An asparagine near the end of a helix, with isoleucines and leucines close by and acidic side chains beyond them, marked the site on this target, an ankyrin repeat-containing protein from Bdellovibrionota. The binder was an antibody Fv, numbered here sequentially along each chain. All structures and outcomes were computed, and none was tested in the laboratory.

Target sequence: MSAGDWKDLFRAVQENNLPMVKYHVDAAVDLDYQHPEILTTPLVEAIKQGHDEIAIYLINSGASLTVRSELEGLLPLEAAKKWQRQGLKLLILENGGGKKGSSLSRWLDRLLPF

Starting Fv: VH: EVQLVESGGGLVQPGKSLKLSCEASGFTIIFYEMHWVRQAPGRGLESVAYISPLRGETKYADAVKGRFTVSRDNAKNLLFLQMNILKSEDTAMYYCARLHKPKMYWGQGTMVTVSS VL: DIQMTQSPSSLPASLGDRVTINCQASQDISKYLNWYQQKPGKAPKLLIYYANKLKDGVPSRFSGSGSGRDSSFTISSLESEDIGSYYCQQIKEELVTFGPGTKLEIK

Computed backbone of the complex, before any changes:
């Protein structure tokens, strides 16, 4: 497989293969592209699959918090809510992916067991 | 606003231990790569330690392996550097830093002096 | 670990000069390179990220170029406030590493 292939990135996300995700992100694959046969972003897929480390890596690598998955009909924040990814929900809110007015700092103290 | 405030530096004798603290505000440390970077007086910048998001996997520079330990208290949003068996060559300004690629955010530093 | 080198180690220059500092990595770091300026007694200040992107508020006389293993940093017309030390930094691998620094001085 060649470096920078979006479908290879997407497979690495599905397989929870963070090293391969890093490899393809380094090759400047468009993180917000939605392939016509797949119709979702790598970030929303990572959230759906519960691959929190990959989702964090994608967010910290510049994946958009405002691109809606065509397949899921969901923004990243909505996906984090739907699949009950409390840590990702809070990270997305911290980075401006949600509504103003949430008290994130108090909730983090109570919601993050690690 | 992202802020990092280091504390715990001071004068310590060779062979002794010291623990540095870094208080983070404006962000949640468990989600980011956190780093300790040092600079000896008149010298260049040197990475010391790394701790990964979530799982907290650590890496260390060769010069400090086995002597230094990075850790964090996620509930208090604190990063620590436990420095054991200190040597005169460990004398430096120690910076706490957050990496949110591509940008690294730095604290003001805390000075550690290892001297008889 | 990725080793970083810089040249020159010391750079005397006159006001108005075009100044270039080179940085080399021991392996391919793609675009994952930053440039910092450090004044005596101060923390390092980020100038350039992703090899060639200027941080907001940094004067346009500063620029960066390159990717892979070789990168450079340029000041198009040196000003007195630009004296200090300059460091390249790779951020590709978990343990970030810095070049040894270049001390920029006015002749």
């Amino acid at each position: 497989m060649s470096a920078g292939d979006w479908k290879d990135l997407f497979r690495a996300v599905q397989e929870n293969n963070l090293p391969m995700v890093k490899y393809h992100v380094d090759a400047a694959v468009d993180l917000d592209y939605q392939h016509p046969e797949i119709l979702t972003t790598p970030l929303v897929e990572a959230i759906k699959q519960g691959h929190d480390e990959i989702a964090i890596y994608l967010i910290n690598s510049g994946a958009s918090l405002t691109v809606r998955s065509e397949l899921e009909g969901l923004l990243p924040l909505e996906a984090a809510k739907k699949w009950q990814r409390q840590g990702l929900k809070l990270l997305i809110l911290e980075n401006g992916g949600g509504k103003k007015g949430s008290s994130l700092s108090r909730w983090l103290d109570r919601l993050l067991p690690f | 606003e992202v802020q990092l405030v280091e504390s715990g530096g001071g004068l310590v004798q060779p062979g002794k231990s010291l623990k540095l603290s870094c208080e983070a505000s404006g962000f949640t440390i468990i989600f980011y790569e956190m780093h300790w970077v040092r600079q000896a007086p008149g010298r260049g910048l040197e990475s010391v330690a790394y701790i990964s998001p979530l799982r907290g996997e650590t890496k260390y520079a060769d010069a400090v392996k086995g002597r230094f330990t990075v850790s964090r208290d996620n509930a208090k949003n604190l990063l620590f550097l436990q420095m054991n068996i200190l040597k005169s060559e460990d004398t430096a300004m120690y910076y706490c830093a957050r990496l949110h690629k591509p940008k690294m955010y730095w604290g003001q530093g805390t000075m550690v002096t290892v001297s008889s | 670990d990725i080793q970083m080198t810089q040249s020159p180690s010391s750079l005397p220059a006159s006001l108005g000069d075009r100044v270039t500092i080179n940085c080399q990595a021991s392996q391919d770091i793609s675009k994952y390179l930053n440039w910092y300026q450090q004044k005596p007694g101060k923390a390092p200040k980020l100038l350039i990220y992703y090899a060639n992107k200027l941080k907001d508020g940094v004067p346009s006389r500063f620029s960066g170029s390159g990717s892979g293993r070789d990168s450079s940093f340029t000041i198009s017309s040196l000003e007195s406030e630009d004296i200090g030390s300059y460091y390249c930094q790779q951020i590709k691998e978990e343990l970030v590493t810095f070049g040894p620094g270049t001390k920029l001085e006015i002749k």

That asparagine was target N60. At the start, heavy-chain H100 lay against it, and heavy-chain F31 hydrogen-bonded to it through the backbone while covering target I56, G87 and L91. Heavy-chain T28 and Y32 bonded to target E94 and N95, respectively. Heavy-chain L54 rested on target D52, E53 and I56, and heavy-chain R55 formed a salt bridge with E53. The light chain reached target K22 and D26.

The first variant, heavy-chain P102->K in CDR-H3, scored above the starting design and became the running best. The proline had made no lasting contact, and the lysine only grazed target S61. Elsewhere, heavy-chain Y32 gained a hydrogen bond to target E94, and heavy-chain R55 settled against target E53. Removing the rigid proline may have let the loops seat differently.

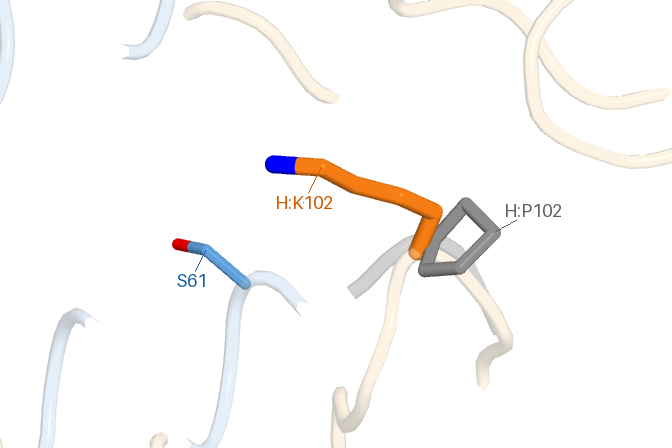
Heavy-chain P102->K beside target S61, with the old side chain in gray, the new one in orange and target residues in blue. The close-ups each come from a single predicted structure, whose polar contacts are dashed; some don't hold up in repeat predictions, and the text doesn't count them.

Light-chain N52->D left predicted affinity essentially unchanged and was not kept. Neither side chain at this CDR-L2 position engaged the target, so the added charge had no evident partner.

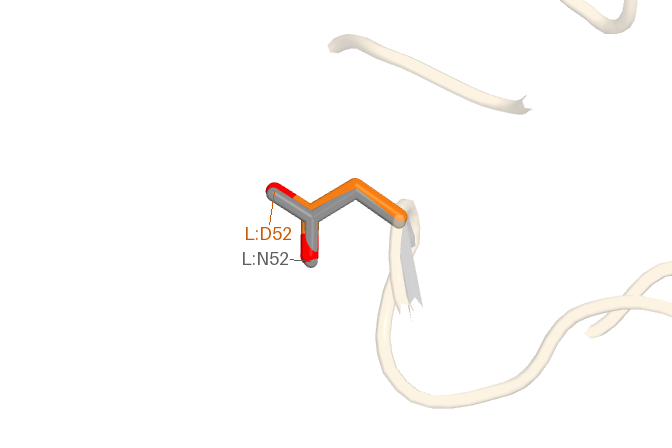
Light-chain N52->D, with no target residue near enough to be drawn.

With heavy-chain P53->R + light-chain S30->H, predicted affinity fell sharply. The proline, in CDR-H2, had rested on target I56, and the serine, in CDR-L1, had brushed target D26. The variant could not be placed reliably on the target. A long, charged arginine may fit poorly against an isoleucine, but the effects of the two substitutions could not be separated.

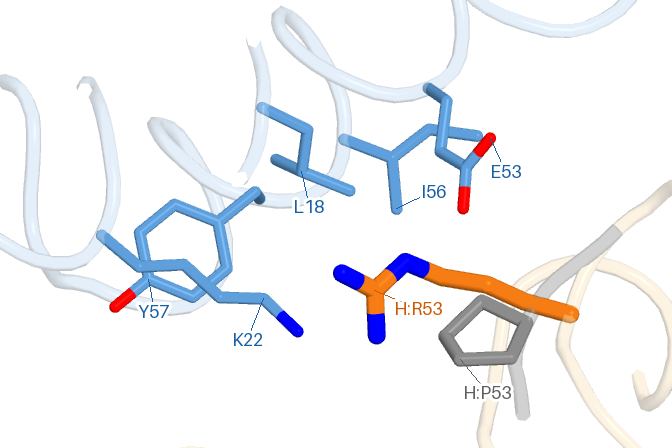
Heavy-chain P53->R, shown with target L18, K22, E53, I56 and Y57.

Heavy-chain F31->R scored far below the running best. The CDR-H1 phenylalanine had covered target I56, G87, L90 and L91, whereas the arginine variant had no dependable binding geometry. This largely nonpolar patch probably accommodated a long, charged side chain poorly.

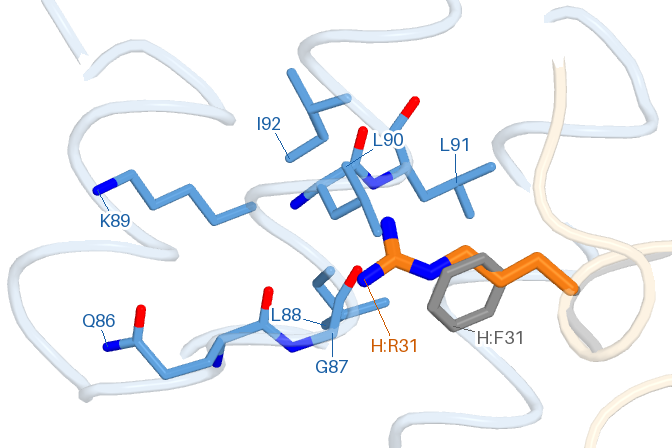
Heavy-chain F31->R, laid onto the earlier design's pose, with target Q86, G87, L88, K89, L90, L91 and I92.

Predicted affinity fell with heavy-chain K101->G in CDR-H3. Lysine and glycine made the same backbone-to-backbone hydrogen bond with target N60, so the contacts did not explain the loss. Glycine may have made the loop too flexible.

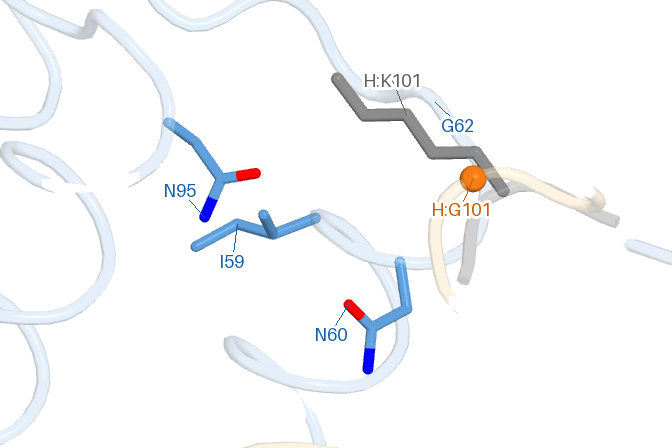
Heavy-chain K101->G, shown with target I59, N60, G62 and N95.

Heavy-chain F27->I scored level with the running best and was set aside. Both hydrophobic side chains, early in CDR-H1, made only glancing contact with target E94.

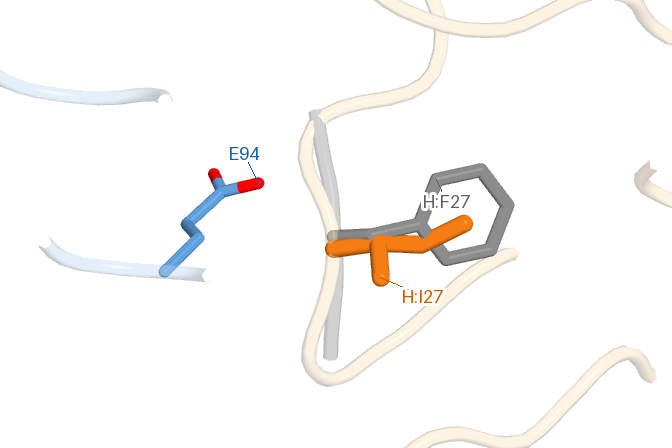
Heavy-chain F27->I beside target E94.

Predicted affinity rose with heavy-chain E33->D + K101->R, and both substitutions were carried forward. The arginine kept the backbone bond to target N60, lay against N60 and G62, and added hydrogen bonds to the backbone of target I59 and A63. Its guanidinium group is well suited to the carbonyl oxygens exposed where a helix gives way to a loop. In CDR-H1, the aspartate lightly touched N60, where the glutamate had made no stable contact. The arginine offered the more visible explanation, but neither substitution was tested alone.

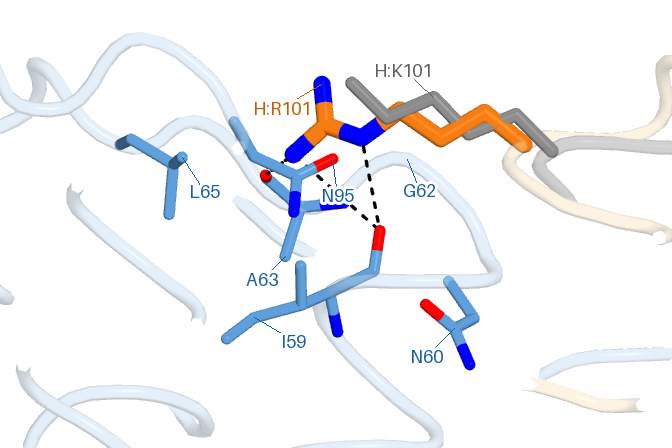
Heavy-chain K101->R, shown with target I59, N60, G62, A63, L65 and N95.

Heavy-chain F31->N + R55->K scored above the running best and replaced it. The asparagine covered less of the nonpolar patch than phenylalanine had, but it stayed against target L91 and hydrogen-bonded to the backbone of target G87. The lysine preserved both the packing and the salt bridge with target E53, while heavy-chain T28 lost its contact with target L90. Position 31 therefore did not require an aromatic ring. A compact, neutral amide apparently fitted where arginine had not, although the gain belonged to the pair.

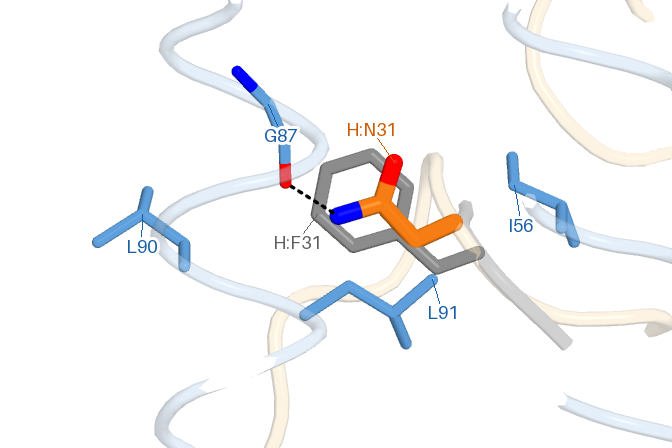
Heavy-chain F31->N, shown with target I56, G87, L90 and L91.

Heavy-chain Y32->H brought a large fall in predicted affinity. The CDR-H1 tyrosine had leaned on target L91 while hydrogen-bonding to target E94 and N95. Histidine retained only the bond to E94, suggesting that its smaller ring could not serve the nonpolar and polar partners together.

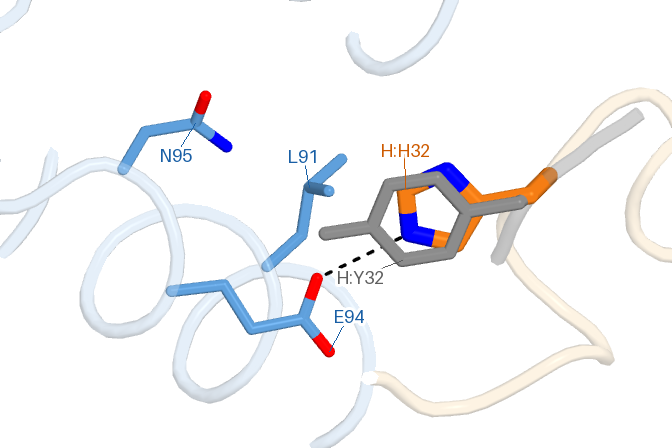
Heavy-chain Y32->H, shown with target L91, E94 and N95.

Heavy-chain Y32->P also scored far below the running best. No trustworthy arrangement of the complex emerged. Proline lacks the ring surface and hydroxyl that had served target L91, E94 and N95, and it may also have distorted the loop.

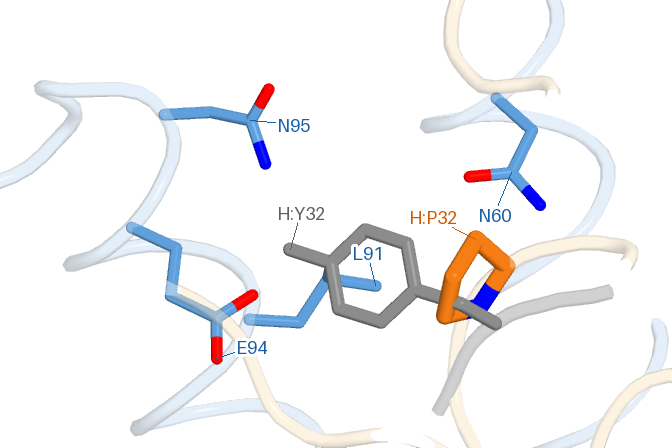
Heavy-chain Y32->P, shown with target N60, L91, E94 and N95.

Predicted affinity fell steeply with heavy-chain Y32->N as well. The asparagine merely skimmed target N60 and reproduced none of the tyrosine's contacts. Taken together, these replacements suggested that the position needed tyrosine's reach and broad ring as well as a polar group, and Y32 stayed.

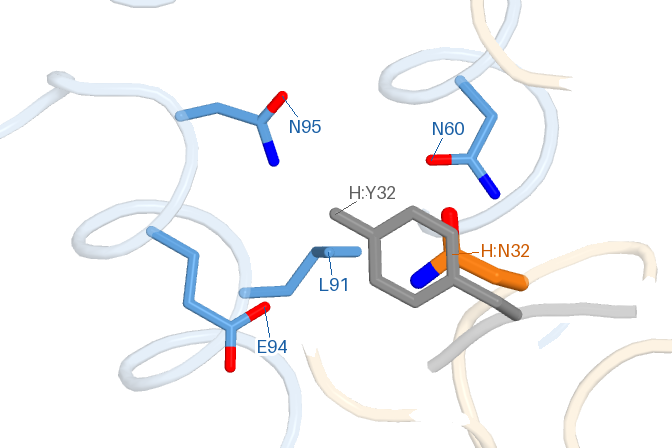
Heavy-chain Y32->N, shown with target N60, L91, E94 and N95.

Heavy-chain H100->F scored far above the running best and took its place. The CDR-H3 histidine had hydrogen-bonded to target N60 and N95 and rested against N95. Phenylalanine gave up those bonds but lay against both asparagines and reached target I59. Amide groups can pack against aromatic rings, and burying the isoleucine was probably worth more than hydrogen bonds that water could also supply.

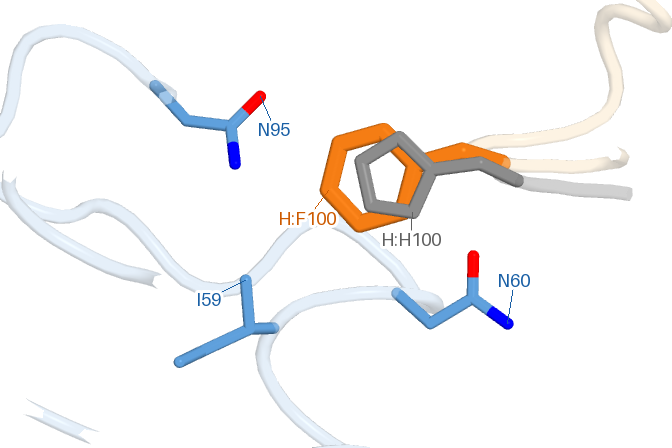
Heavy-chain H100->F, shown with target I59, N60 and N95.

Heavy-chain T28->L made no appreciable difference to predicted affinity and was not retained. Leucine kept the backbone bond to target E94 but exchanged threonine's side-chain bond to that glutamate for contact with target L90. The polar loss and nonpolar gain may have cancelled.

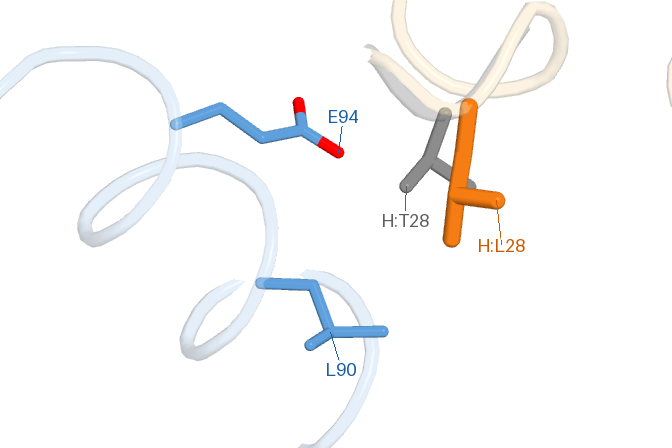
Heavy-chain T28->L, shown with target L90 and E94.

Heavy-chain F27->L scored about even with the running best, so phenylalanine remained. Like isoleucine before it, leucine scarcely reached target E94, consistent with a peripheral position that tolerated different hydrophobic shapes.

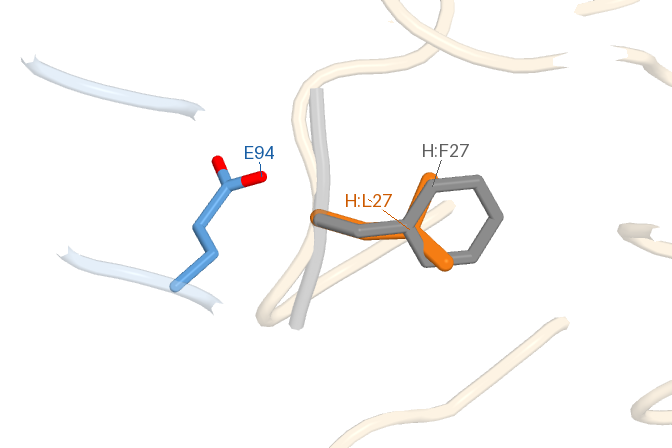
Heavy-chain F27->L beside target E94.

For heavy-chain F27->R + T28->E, predicted affinity fell, and the pair was discarded. The arginine lay against target E94 and hydrogen-bonded to its backbone. The glutamate kept the backbone bond to E94 and touched target L90, but lost threonine's side-chain bond, a loss that leucine had tolerated. Heavy-chain N31 also lost contact with target I56. Repulsion between the glutamates, or a loop unsettled by a charge in place of phenylalanine, could have outweighed the new contacts.

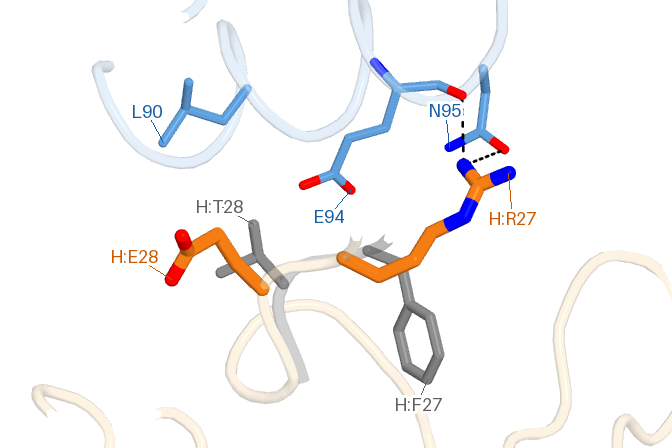
Heavy-chain F27->R + T28->E, shown with target L90, E94 and N95.

The best design overall thus carried heavy-chain F31->N + E33->D + R55->K + H100->F + K101->R + P102->K, with the light chain unchanged. It scored far above the start, and its interface was predicted with confidence.

Final Fv: VH: EVQLVESGGGLVQPGKSLKLSCEASGFTIINYDMHWVRQAPGRGLESVAYISPLKGETKYADAVKGRFTVSRDNAKNLLFLQMNILKSEDTAMYYCARLFRKKMYWGQGTMVTVSS VL: DIQMTQSPSSLPASLGDRVTINCQASQDISKYLNWYQQKPGKAPKLLIYYANKLKDGVPSRFSGSGSGRDSSFTISSLESEDIGSYYCQQIKEELVTFGPGTKLEIK

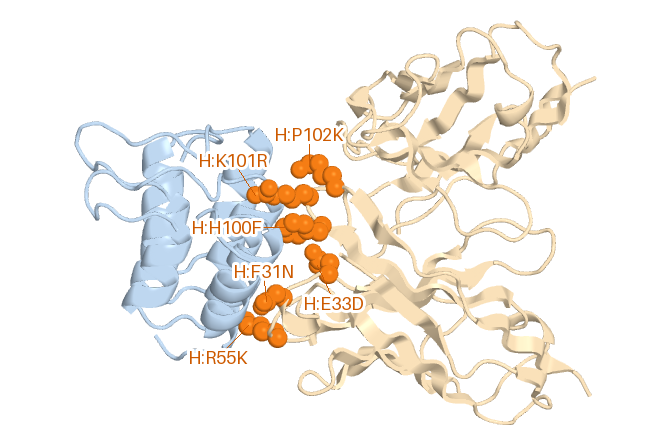
The whole final complex, with the target in pale blue, the binder in pale orange and side chains that differ from the start as orange spheres.

On this target, the predictions favored an interface built around N60 and the neighboring nonpolar surface. The clearest preferences were for phenylalanine at heavy-chain 100, against target I59, N60 and N95, and tyrosine at heavy-chain 32, spanning target L91, E94 and N95. Paired substitutions supported arginine at heavy-chain 101 for the backbone of target I59 and A63, aspartate at heavy-chain 33, which finally hydrogen-bonded to N60, and asparagine at heavy-chain 31 beside target G87. Heavy-chain P53 and L54 supplied nonpolar cover for target I56, and a positive side chain at heavy-chain 55 matched target E53. Heavy-chain 28 held target E94 through its backbone, and light-chain Y32 bonded to target D26.

The predictions disfavored smaller replacements for heavy-chain Y32, arginine at heavy-chain 31 and glycine at heavy-chain 101, along with the pairs heavy-chain F27->R + T28->E and heavy-chain P53->R + light-chain S30->H. They rewarded side chains that fitted the local surface, even at the cost of a hydrogen bond.